# Nanobody mutants against V-type ATP synthase subunit F

The target is bacterial V-type ATP synthase subunit F.

Target sequence: MGNNSYKLAIVGTKDQILGFTALGMTAIAVNDFETAREKILGLVSSNVEGASGEMRKEYAIIFVMEEYARQLGKDDYKKINKEALPAVIPIPGIKGSTGYGRERVKKMVEQAVGSDIFG

Starting nanobody (both chains are numbered sequentially): DVQLQESGGGLVQAGGSLRLSCAASGSISRLFAMGWWRQAPGKEREFVARIDLFGDTDLADSVKGRFTISIDSAENTLALQMNRLKPEDTAVYYCFAVTLRLYWGQGTQVTVSS

All structures and effects on binding described here are computed predictions, not laboratory measurements.

## CDR3 and the target's N-terminal segment

The nanobody mutation T99M leaves the modelled interaction about the same. In CDR3, threonine only grazes target A60 and D116, while methionine reaches target A112 for no evident gain. The starting design remains the reference.

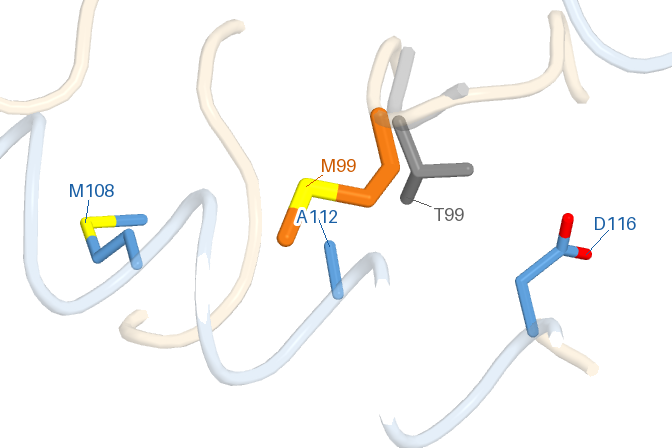
T99M near target M108, A112 and D116, with the old side chain gray, the new one orange and target residues blue. Only one of the repeated predictions is pictured each time, with dashes for its possible hydrogen bonds; some don't hold up in repeat predictions, and the text doesn't count them.

L100K/R101L makes the modelled interaction far weaker and is dropped. Nanobody L100 forms a backbone hydrogen bond with target Y6 and lies against target L8, A112, V113 and D116. Lysine keeps only L8, while position 101 makes glancing contacts with either residue. The pose shifts, costing contacts in CDR1 and CDR2. A long, charged side chain may fit poorly at 100, but the two mutations are not separated.

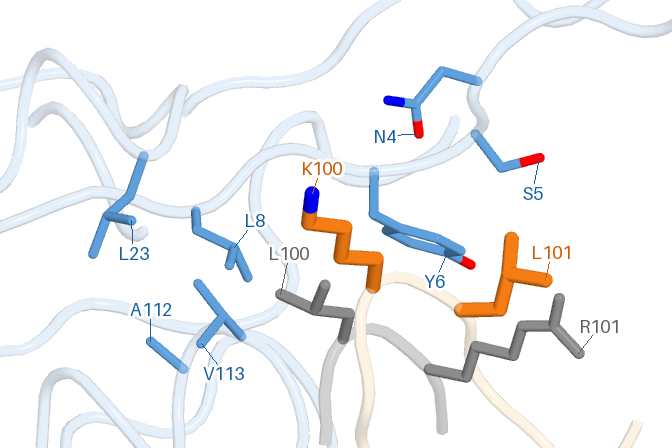
L100K/R101L with target N4, S5, Y6, L8, A112 and V113.

## CDR1 and CDR2 against the target's strands and helices

With F32N/D58I, the modelled interaction is far weaker, and the nanobody cannot be placed with confidence. In the reference, which stays, CDR1's F32 sits among target L8, I61, F63, M108, V109 and A112, and CDR2's D58 hydrogen-bonds to target N81. The mutant puts a polar group in a hydrophobic pocket and removes a hydrogen-bonding partner, and either could be responsible.

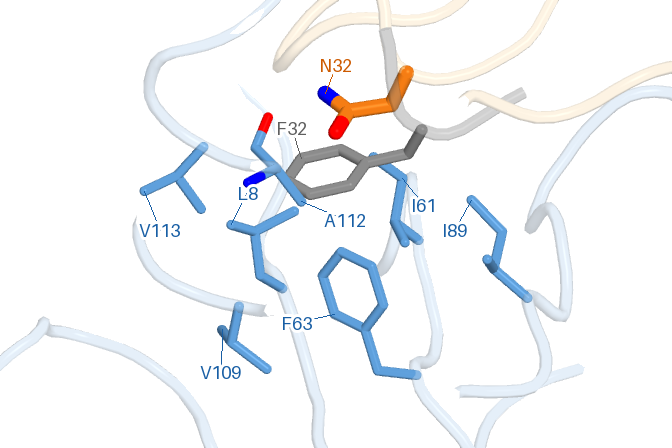
F32N among target L8, I61, F63, I89, V109, A112 and V113.

F54Y also weakens the modelled interaction greatly, leaving no reliable pose, and is discarded. The phenylalanine in CDR2 is surrounded by target I89, I91, P92, G101, R104 and V105. Tyrosine adds just a hydroxyl, which suggests that this pocket lacks the room or a polar partner for it.

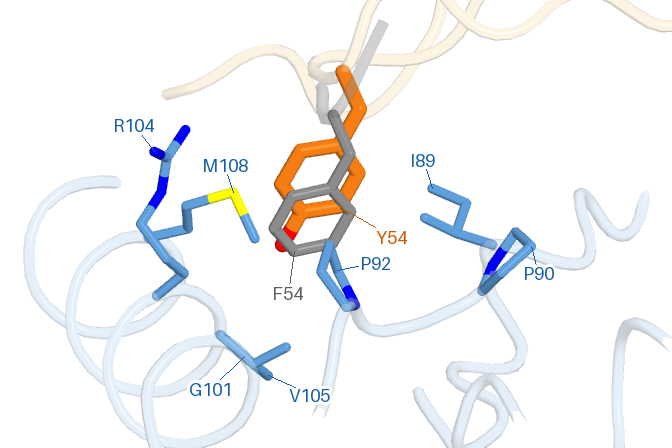
F54Y with target I89, P90, P92, G101, R104, V105 and M108.

The modelled interaction gets stronger with D52S, which becomes the reference. Both side chains at this CDR2 position rest on target I89, but nanobody D56 now meets target P90, and nanobody D58 meets target Y77. A smaller, uncharged residue may let the loop settle closer.

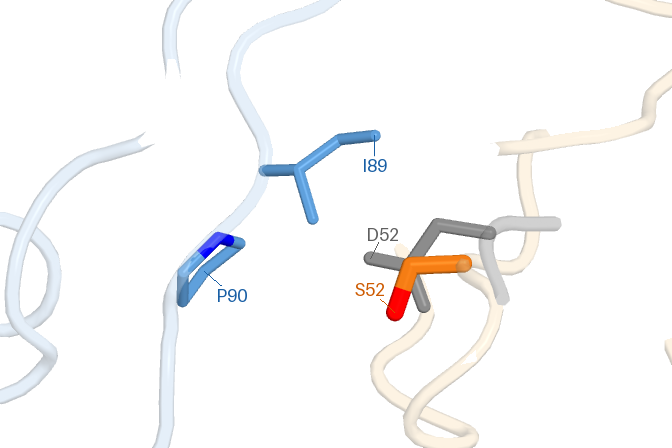
D52S beside target I89 and P90.

S29I/R50D gives a far weaker modelled interaction and no dependable pose, so it is set aside. CDR1's S29 only brushes target M108, whereas CDR2's R50 hydrogen-bonds to target N81. Shortening that arginine and reversing its charge is the likelier cause, though neither mutation is tested alone.

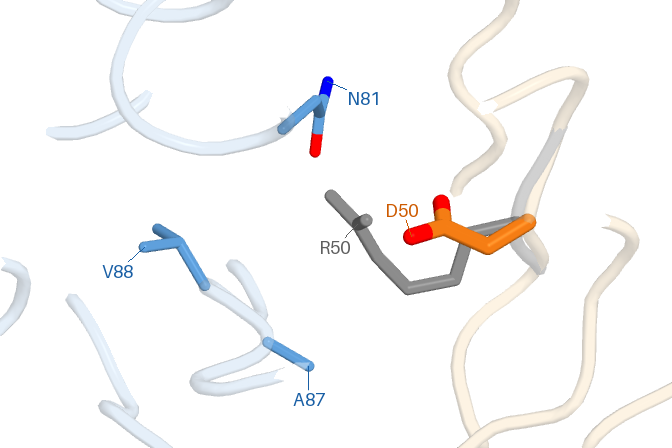
R50D, with the mutant laid onto the reference pose, near target N81, A87 and V88.

Under S52Y the modelled interaction becomes far weaker. Tyrosine keeps serine's contact with target I89, adds P90 and hydrogen-bonds to the backbone of target V88. However, nanobody F54, D56 and D58 lose their contacts with target I89, P90 and Y77, respectively. The ring probably displaces its neighbors, and the reference keeps serine.

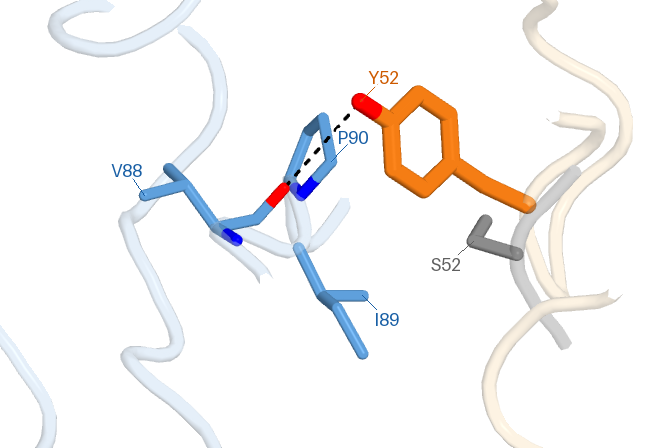
S52Y against target V88, I89 and P90.

## CDR3 beside the target's L8 and I61

L100W greatly weakens the modelled interaction and is not kept. Like leucine, tryptophan makes the backbone bond to target Y6 and touches target L8 and A112, so its own contacts do not explain the result. Farther away, nanobody W37 loses target K82 and nanobody D58 loses target Y77, perhaps because the bulky ring alters how the nanobody sits.

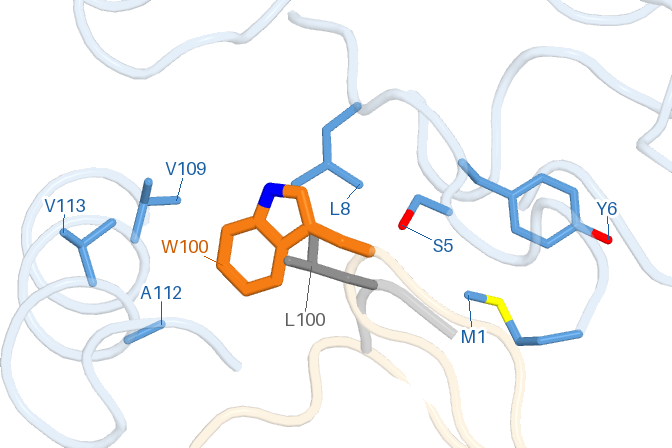
L100W with target S5, Y6, L8, V109, A112 and V113.

S52D/V98I strengthens the modelled interaction and becomes the reference. Restoring aspartate at 52 makes this the starting design plus V98I, and the P90 and Y77 contacts that came with serine disappear. Because it outperforms D52S, which outperformed the start, the gain belongs to V98I. Isoleucine touches the same target residues as valine, A60, I61 and L85, and its extra carbon presumably fills this hydrophobic patch better.

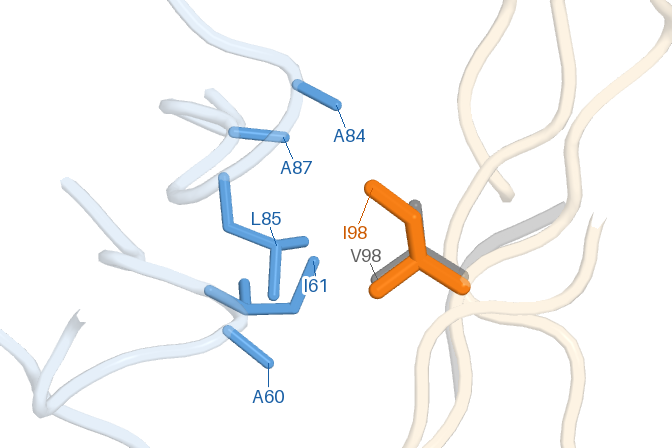
V98I with target A60, I61, A84, L85 and A87.

## The CDR2 flank and the CDR3 backbone pairing

D56N makes the modelled interaction stronger and is carried forward. Aspartate at this CDR2 position hardly reaches target P90, while asparagine lies against it and hydrogen-bonds to its backbone. A neutral amide plausibly suits the proline and its carbonyl better than a negative charge does.

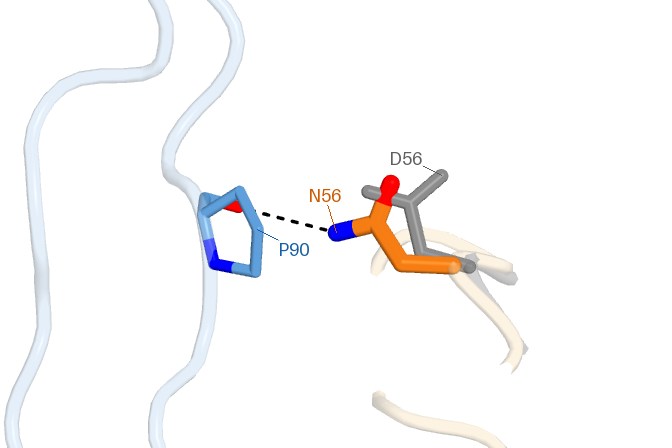
D56N beside target P90.

The modelled interaction gets weaker with D58L. Leucine cannot make aspartate's hydrogen bond to target N81 and only skims target Y77 and N81. A new bond from nanobody R50 to the backbone of target V88 apparently does not compensate, and the reference keeps D58.

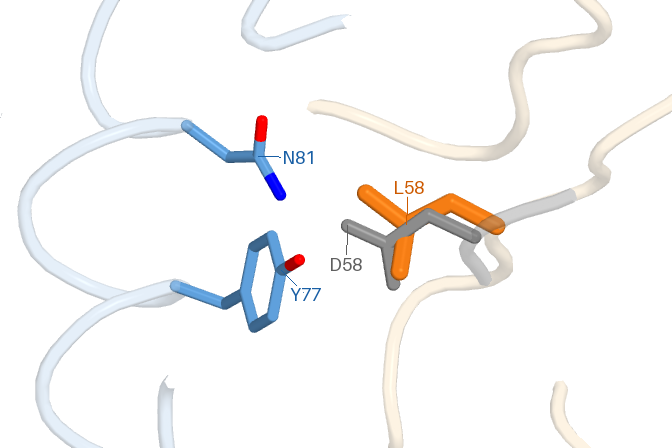
D58L near target Y77 and N81.

L100S leaves the modelled interaction essentially unchanged. Serine gives up leucine's packing against target L8 and A112, but retains the backbone bond to target Y6 and adds a hydrogen bond to target S5. This position seems to tolerate a small side chain much better than a large one. Leucine stays in the reference.

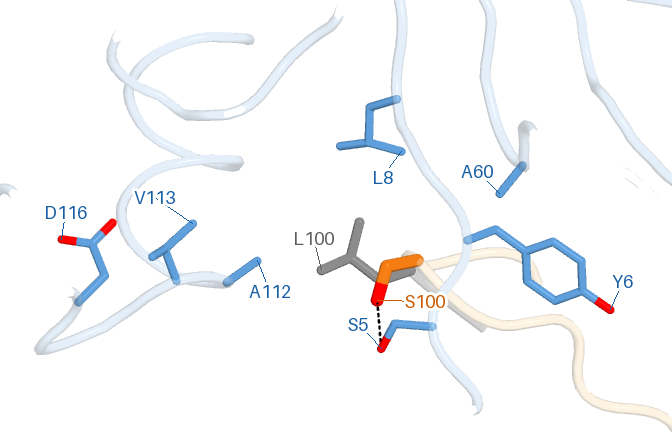
L100S with target S5, Y6, L8, A60, A112, V113 and D116.

## Around the target's M108 and P90

L31F/L53F/T99S yields a stronger modelled interaction, and all three mutations enter the reference. Nanobody positions 31 and 99 make only light contacts before and after. In CDR2, F53 keeps leucine's contacts with target I89, R104 and M108, adds F63 and V105, and makes a backbone hydrogen bond to R104. Fuller packing between the target's strands and helix is a reasonable explanation, but no mutant isolates L53F.

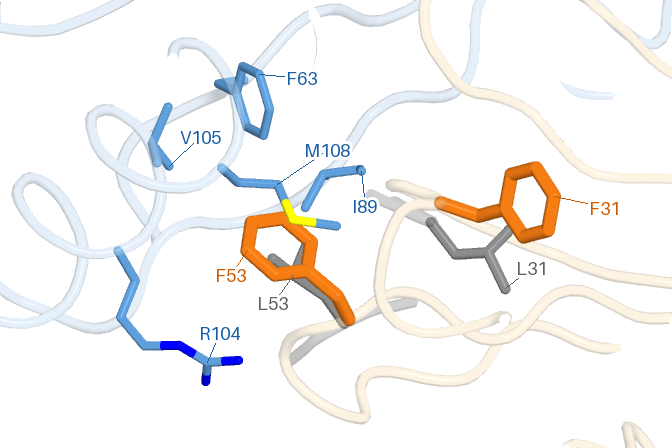
L53F and L31F with target F63, I89, R104, V105 and M108.

F32D makes the modelled interaction far weaker and is dropped. Of phenylalanine's target partners, aspartate retains only I61 and M108, and nanobody F53 loses target I89. Burying a charge in this hydrophobic pocket is probably costly, which also fits the result for F32N/D58I.

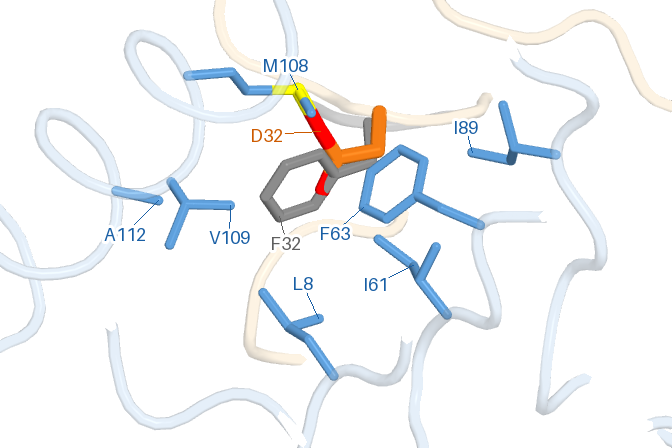
F32D among target L8, I61, F63, I89, M108, V109 and A112.

The modelled interaction holds about steady with N56L. Leucine still rests on target P90 but has no hydrogen bond to it, and nanobody F53 loses target I89. The earlier gain at 56 may therefore owe more to packing or charge removal than to the hydrogen bond. The reference keeps asparagine.

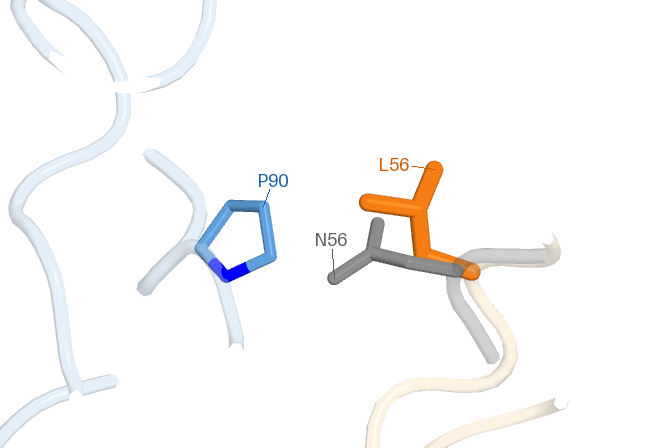
N56L beside target P90.

F32L makes little difference to the modelled interaction, so the reference stands. Leucine loses target V109 and A112 but still contacts L8, I61, F63 and M108. Set against F32D, this suggests that the pocket needs a hydrophobic side chain, though not necessarily a ring.

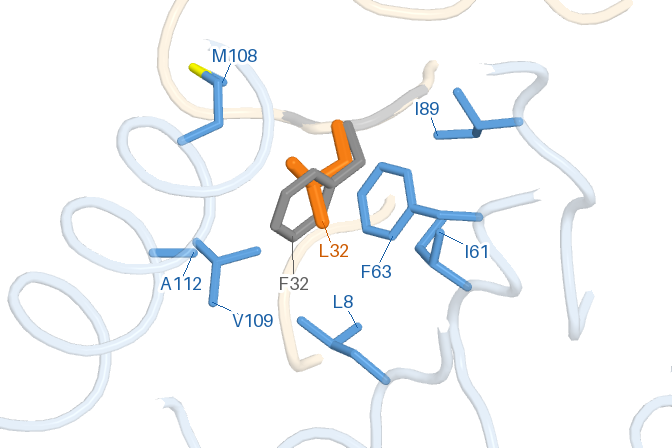
F32L among target L8, I61, F63, I89, M108, V109 and A112.

With F31V/F53Y/S99K, the modelled interaction is weaker, and the mutant is not adopted. Nanobody position 31 still only brushes target M108, and K99 reaches target A112. Nanobody Y53 keeps target R104 and M108 but loses F63, I89, V105 and the backbone bond. The hydroxyl may keep the ring out of the hydrophobic groove, although the other two mutations could contribute.

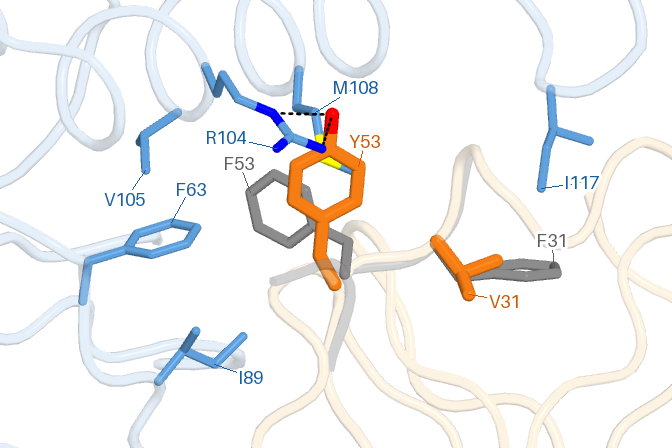
F53Y and F31V with target F63, I89, R104, V105, M108 and I117.

## What the predictions favor

The best design carries L31F/L53F/D56N/V98I/T99S. Its modelled interaction is far stronger than that of the start, and its interface is predicted with confidence.

Final nanobody: DVQLQESGGGLVQAGGSLRLSCAASGSISRFFAMGWWRQAPGKEREFVARIDFFGNTDLADSVKGRFTISIDSAENTLALQMNRLKPEDTAVYYCFAISLRLYWGQGTQVTVSS

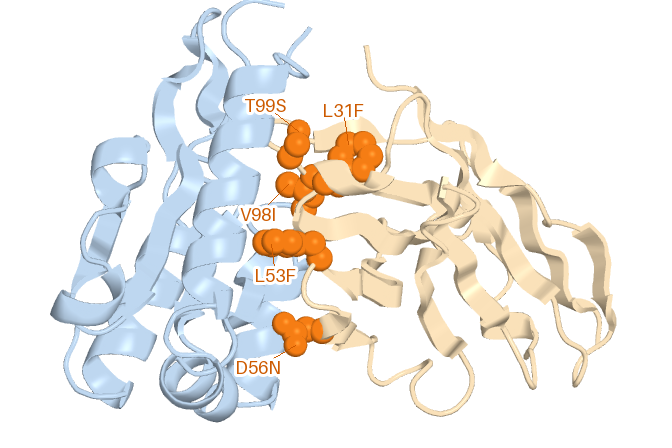
The final complex, with the target pale blue, the nanobody pale orange and the side chains that differ from the start as orange spheres.

The predictions favor well-fitted hydrophobic side chains across the target's strands and the helix bearing M108. Nanobody position 32 takes phenylalanine or leucine against target L8, I61 and F63. Position 54 prefers phenylalanine to tyrosine beside target I91 and P92, and position 98 prefers isoleucine to valine on target A60, I61 and L85. Phenylalanine at 53 appears to help, though it arrives with other mutations.

Around this core, the predictions favor keeping nanobody D58, and probably R50, as hydrogen-bond partners for target N81. They also favor a small residue at 52, neutral asparagine or leucine at 56, and leucine or serine at 100 with its backbone paired to target Y6. The nanobody framework, never mutated here, adds W37, F47 and W104 against target N81 to A84, and a salt bridge from D61 to target K74.

The changes to avoid in these models are charge at 32, a hydroxyl on the ring at 54 and possibly 53, a hydrophobic replacement at 58, and large rings at 52 or 100, even when they add contacts nearby.